# A minibinder for a PaaI family thioesterase

The starting design is a 68-residue minibinder that lays its third strand alongside a strand of the target, a PaaI family thioesterase from Alphaproteobacteria, and rests its first helix on the neighbouring helices. All structures and binding effects described here are computed, and none is measured.

Target sequence: MSETLTRGEQLEGFLARVPIVQTLGMHCDIKGDDMTAVLPYQDKLIGNFTIKALHGGAIGTFLEMTAMAQLFIVADVERPPRTINITVDYLRQGRAEDLYARATVVKLGRRMASVRAEAWQSERDKPVAALLGHFLLGRD

Starting binder sequence: PKHFDLIIKYKRNDGTLADQRFIAEVDPNPETGAVRFTLQRVGLSDDINYDDLLDTQFEIAMKLLAPY

The two are predicted to dock like this:
């Protein structure tokens, strides 16, 4: 008897197939209709050791993966969306703490989507960074 | 702003190597301290080994954003 996977289990399986997710150590929590991506702090994520700031490359990649995860949920794709381009604004230094992100699909077409994402630590309304990305969808 | 035009090798799904061109920009704002990073892939193919390409993209971001 085959079990039907929950949406969260399906997303977890999708993310497990992306090696960069394991490299970052990120995961996604789904509560009802909301998905929050989490980047637990690790020393290896520090880019500036003098002030103990998270590396911008890690933050940016975390945001890109958060956007792809949101598309997986909303667009019901079978293959990972493929990034066309991203723009990331680094607004505040990331502290040596856990980082959280959420994404919103701004436009969902048949072959392409636009997604915004924001990352924050202690204050949701003061993001550390924000992303706008355009993605090709993995539909037939 | 600093501009980068990179050609990085990646692995196709059949195991052969190909070139992927990335265009990137890093634009710091000295008045606010904010930084804008843009990354674009030039040319996309269905035969891309996407996991290898994502690892390559991550390394590019880590290197280009290290000063910031």
């Amino acid at each position: 008897m085959s079990e039907t996977l929950t949406r969260g289990e399906q997303l977890e399986g999708f993310l497990a197939r992306v090696p960069i997710v394991q490299t970052l150590g990120m995961h996604c929590d789904i509560k009802g209709d909301d998905m929050t991506a989490v980047l637990p702090y690790q020393d290896k994520l520090i880019g500036n050791f003098t002030i103990k700031a998270l590396h911008g490359g890690a933050i940016g990649t975390f945001l890109e993966m958060t956007a792809m995860a949101q598309l997986f949920i909303v667009a019901d794709v079978e293959r990972p969306p493929r990034t066309i381009n991203i723009t990331v604004d680094y607004l505040r230094q990331g502290r040596a703490e856990d980082l959280y992100a959420r994404a919103t699909v701004v436009k969902l077409g048949r072959r392409m989507a636009s997604v915004r994402a924001e990352a924050w630590q202690s204050e949701r309304d003061k993001p550390v960074a924000a992303l706008l990305g355009h993605f090709l969808l993995g539909r037939d | 702003p600093k501009h980068f035009d990179l050609i990085i090798k990646y692995k196709r799904n059949d195991g052969t190597l190909a070139d992927q061109r990335f265009i990137a920009e890093v634009d710091p704002n000295p008045e606010t301290g904010a930084v804008r990073f843009t990354l674009q892939r030039v040319g996309l193919s269905d035969d891309i080994n996407y996991d290898d390409l994502l690892d390559t993209q991550f390394e590019i971001a880590m290197k280009l954003l290290a000063p910031y």

Binder residues V35, F37, L39 and R41 form backbone hydrogen bonds with target Y90, V88, I86 and I84, respectively, and binder R36 makes a salt bridge with target D89. The following loop passes target R82. From the binder helix, Y50, F58, M62 and L65 reach a largely nonpolar surface.

Each mutant is compared with the template, the best design up to that point.

## F58H

Changing binder F58 to histidine leaves predicted affinity essentially unchanged. The phenylalanine projects from the helix against target I20, L24 and T61. Histidine loses L24 but keeps the other two and hydrogen-bonds to T61, so a polar contact may offset the lost packing. The template keeps F58.

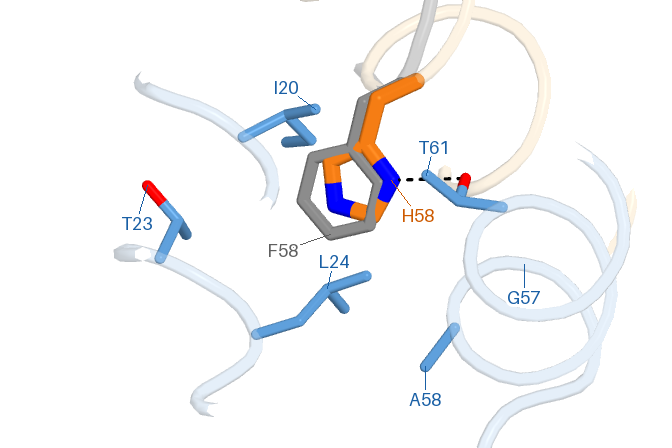
F58H, with the old side chain in gray, the new one in orange, and target residues including I20, L24 and T61 in blue. Dashes in these pictures mark polar contacts in a single prediction; the text goes by what most predictions agree on, which may be fewer bonds.

## R41V

The strand edit R41V is expected to enhance affinity. Arginine hydrogen-bonds to the backbone of target T83, whereas valine rests against that residue, and both pair with the I84 backbone. Elsewhere, binder L44 gains contact with target R82, while binder Y50 loses its hydrogen bond to T83 and binder F58 loses contact with L24.

Valine's β-branched shape suits a strand, and removing a positive charge near target R82 may also help. This mutant becomes the template.

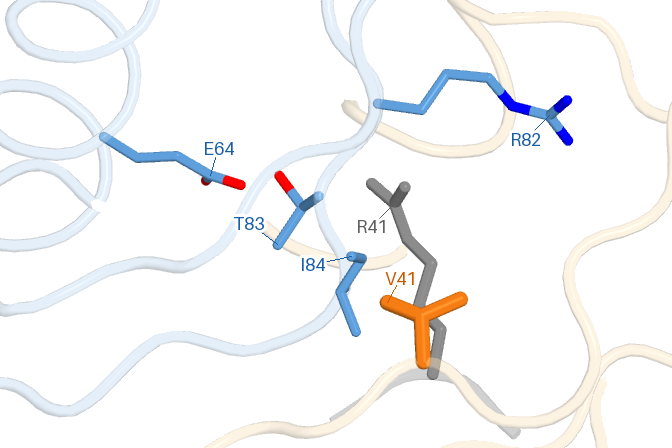
R41V beside target E64, R82, T83 and I84.

## D46N

With D46N in the binder loop, predicted affinity holds steady. The aspartate forms a salt bridge with target R82 in the starting design but only grazes it in the current template, as does asparagine. The charge therefore seems to contribute little, and D46 stays.

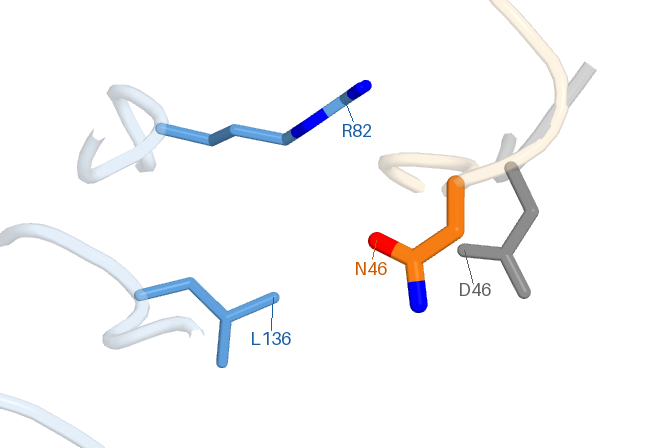
D46N with target R82 and L136.

## Y10V

Predicted affinity rises with Y10V, in the binder's first strand. Neither tyrosine nor valine makes a lasting contact with the target, so direct contacts do not explain the result. In the binder helix, however, Y50 gains contact with target F14, and L54 with target M68. The smaller residue may let the helix settle differently against this nonpolar patch. The template now carries both R41V and Y10V.

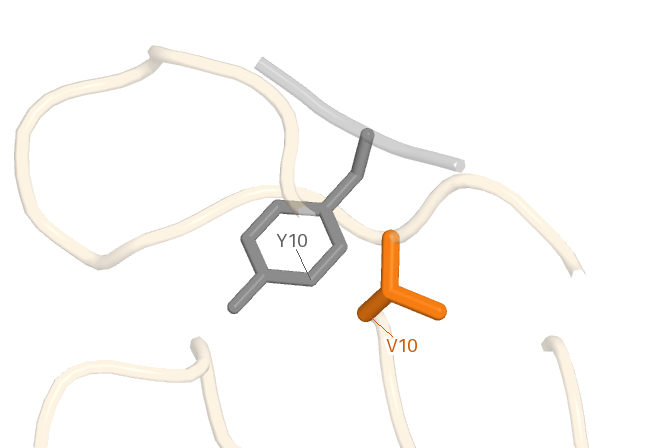
Y10V, with no target residue near enough to be drawn.

## D55L

The helix mutant D55L ranks level with the template. Aspartate brushes target P19 and I20, and leucine only skims I20. The position seems too peripheral for a hydrophobic side chain to bury much surface, and the edit is not kept.

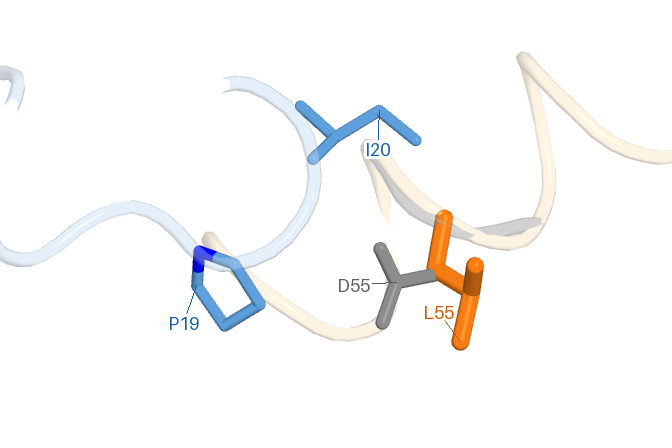
D55L near target P19 and I20.

## A34E

A34E has no appreciable effect on predicted affinity. Alanine, on the binder's pairing strand, makes only glancing contact with target Y90, while the longer glutamate lies against target L91. Glutamate gains no salt bridge, which may be why its extra reach brings no benefit. A34 remains.

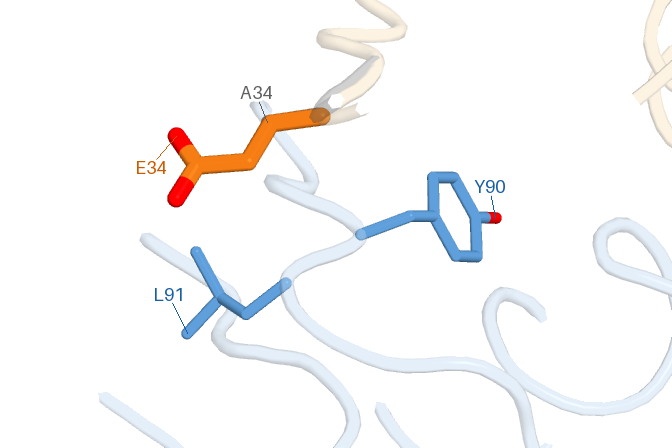
A34E alongside target Y90 and L91.

## F37W

Enlarging binder F37 to tryptophan neither raises nor lowers the ranking. The backbone hydrogen bond with target V88 persists, and the larger ring adds packing against the same residue. This position appears to contribute mainly through its main chain, and the template retains phenylalanine.

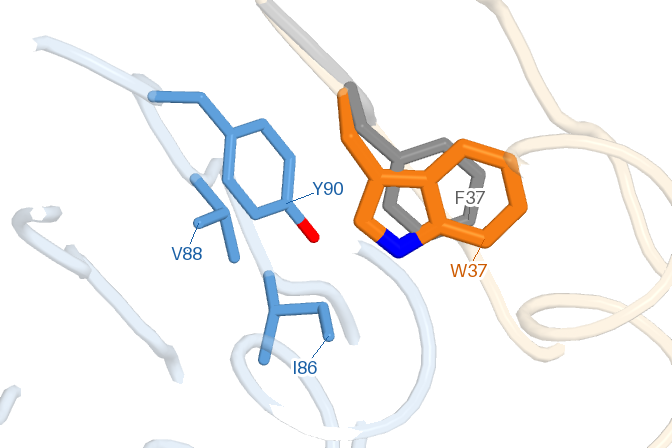
F37W with target I86, V88 and Y90.

## V35I

Predicted affinity stays much the same with V35I. Both binder residues pair with the backbone of target Y90 and nestle against it. The extra methyl group finds no new partner, and the edit is dropped.

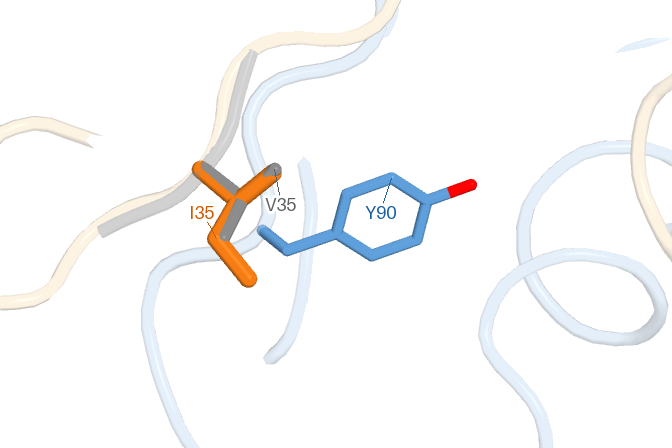
V35I next to target Y90.

## D46M

D46M is not expected to change affinity. Where aspartate hardly reaches target R82, methionine lies against R82 and L136 and hydrogen-bonds to R82 through its backbone. Binder S45 gains a similar bond. The added contacts do not explain the flat outcome, though ordering a flexible side chain in a loop could carry an offsetting cost. The template keeps D46.

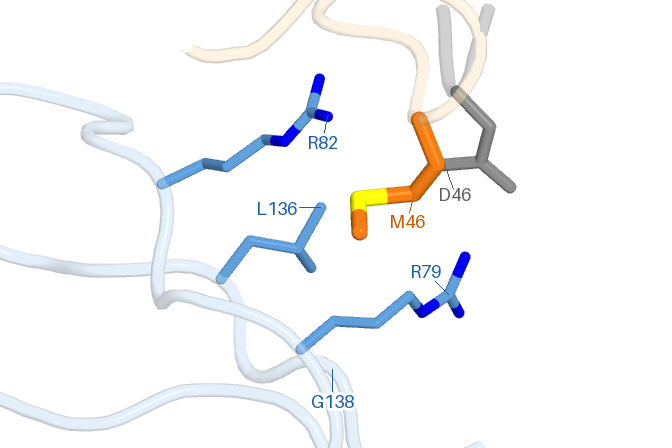
D46M among target R79, R82, L136 and G138.

## Y50N

Swapping binder Y50 for asparagine gives a mutant on a par with the template. The tyrosine spans target F14, V18, M68, P80 and R82. Asparagine keeps only R82, to which it also hydrogen-bonds, and the backbone of binder S45 gains a bond to that arginine. These polar contacts may compensate for the loss of the ring. Y50 stays.

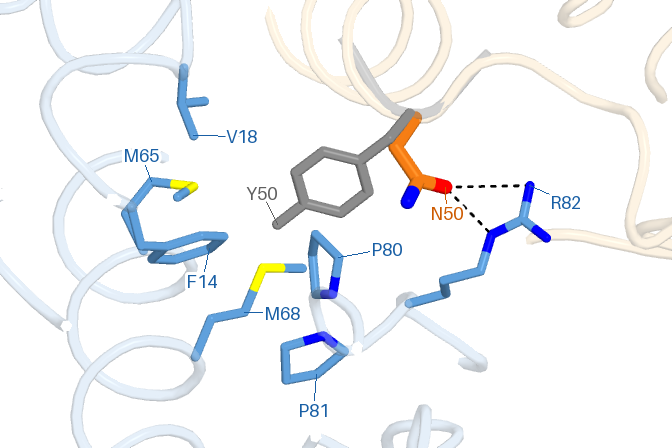
Y50N with target residues including F14, V18, M68, P80 and R82.

## V35Y

V35Y makes little difference to predicted affinity. Like valine and isoleucine, tyrosine sits against target Y90 and maintains the backbone pairing. Side-chain size seems unimportant across these three, and V35 is retained.

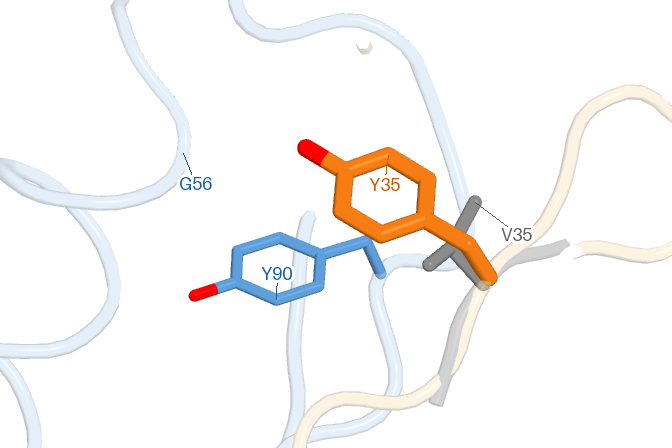
V35Y beside target G56 and Y90.

## V41I

The ranking does not shift with V41I. Isoleucine reproduces valine's contact with target T83 and its backbone bond with I84, although binder L54 loses contact with target M68. Either β-branched hydrophobic residue appears to suit this strand position, and valine is carried forward.

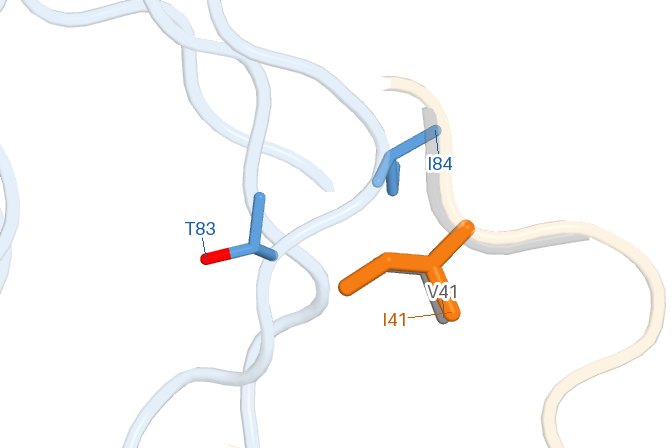
V41I with target T83 and I84.

## F37L

Predicted affinity is about equal with leucine in place of binder F37. The backbone bond to target V88 survives, while neighbouring binder T38 loses contact with target T87. Together with F37W, this suggests that the pairing does not depend on an aromatic side chain. The template is unchanged.

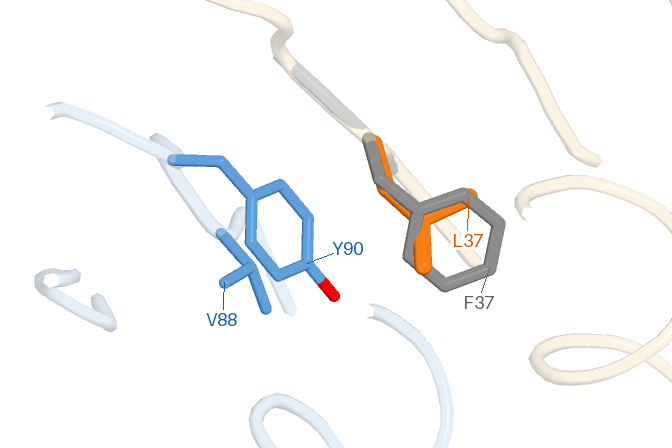
F37L near target V88 and Y90.

## Y50Q

The mutant Y50Q ranks alongside the template. Glutamine gives up the tyrosine's contacts with target F14, V18 and M68 but stays against P80, and it hydrogen-bonds to R82 and the P81 backbone. The backbone of binder S45 again bonds to R82. As with asparagine, polar contacts plausibly stand in for nonpolar ones. The edit is not adopted.

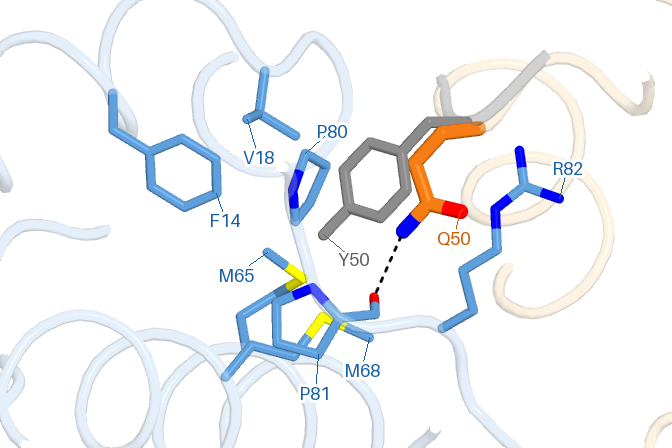
Y50Q with target residues including F14, M68, P80, P81 and R82.

## Q40L

Q40L leaves predicted affinity where it is. On the pairing strand, glutamine lies against target N85, and leucine touches both N85 and I84. The added nonpolar contact is apparently too minor to matter, so Q40 remains.

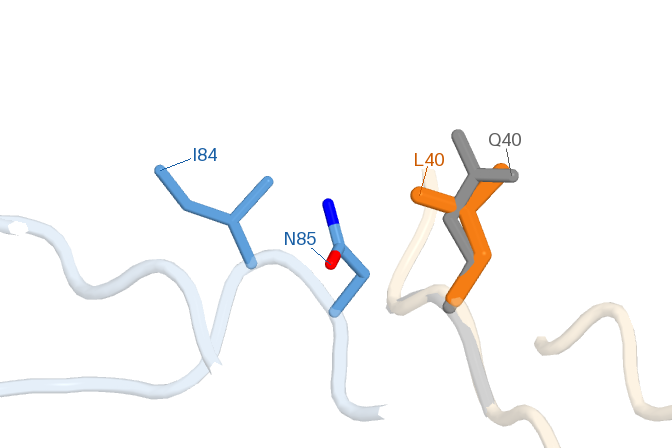
Q40L alongside target I84 and N85.

## L44Y

No clear change in affinity is predicted for the loop edit L44Y. Leucine leans on target R82. Tyrosine does too, while also hydrogen-bonding to it and reaching target L136. As with D46M, more contacts from this loop bring no advantage, and the template keeps L44.

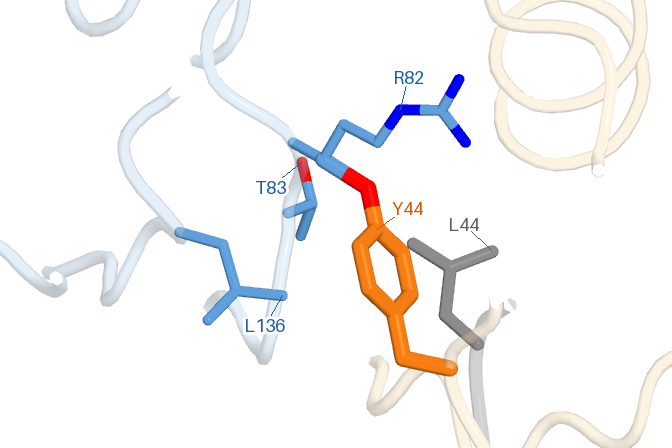
L44Y with target R82, T83 and L136.

## The final design

The best design combines R41V and Y10V. It ranks far higher than the starting design, and its interface is predicted with confidence.

Final binder sequence: PKHFDLIIKVKRNDGTLADQRFIAEVDPNPETGAVRFTLQVVGLSDDINYDDLLDTQFEIAMKLLAPY

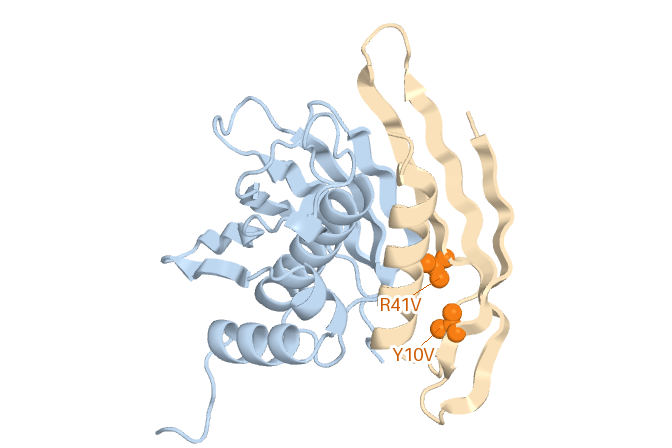
The whole final complex, with the target in pale blue, the binder in pale orange, and the side chains changed by Y10V and R41V as orange spheres.

## What this target wants from a binder

The predictions favor a paired strand backed by a largely hydrophobic helix face. Binder positions 35, 37, 39 and 41 pair with target Y90, V88, I86 and I84. Position 41 does best with a β-branched hydrophobic residue, valine or isoleucine, while 35 and 37 accept the aliphatic and aromatic residues tried. Away from the interface, valine is favored over tyrosine at binder position 10, probably through an indirect effect.

On the binder helix, L54 covers target I20, M65 and M68, and F58 covers I20, L24 and T61. Binder M62 meets target H55 and G57, and binder L65 meets G56 and Y90. Polar residues that find a hydrogen bond are tolerated at 50 and 58. Binder L39, L54, M62 and L65 are not varied, so their importance is inferred from contacts alone, as is that of binder R36 and Q57, which bond to target D89 and E64.

The predictions argue against restoring arginine at 41 or tyrosine at 10. They also give no reason to enlarge side chains just to add contacts, since doing so at binder positions 34, 37, 44 and 46 leaves predicted affinity about the same.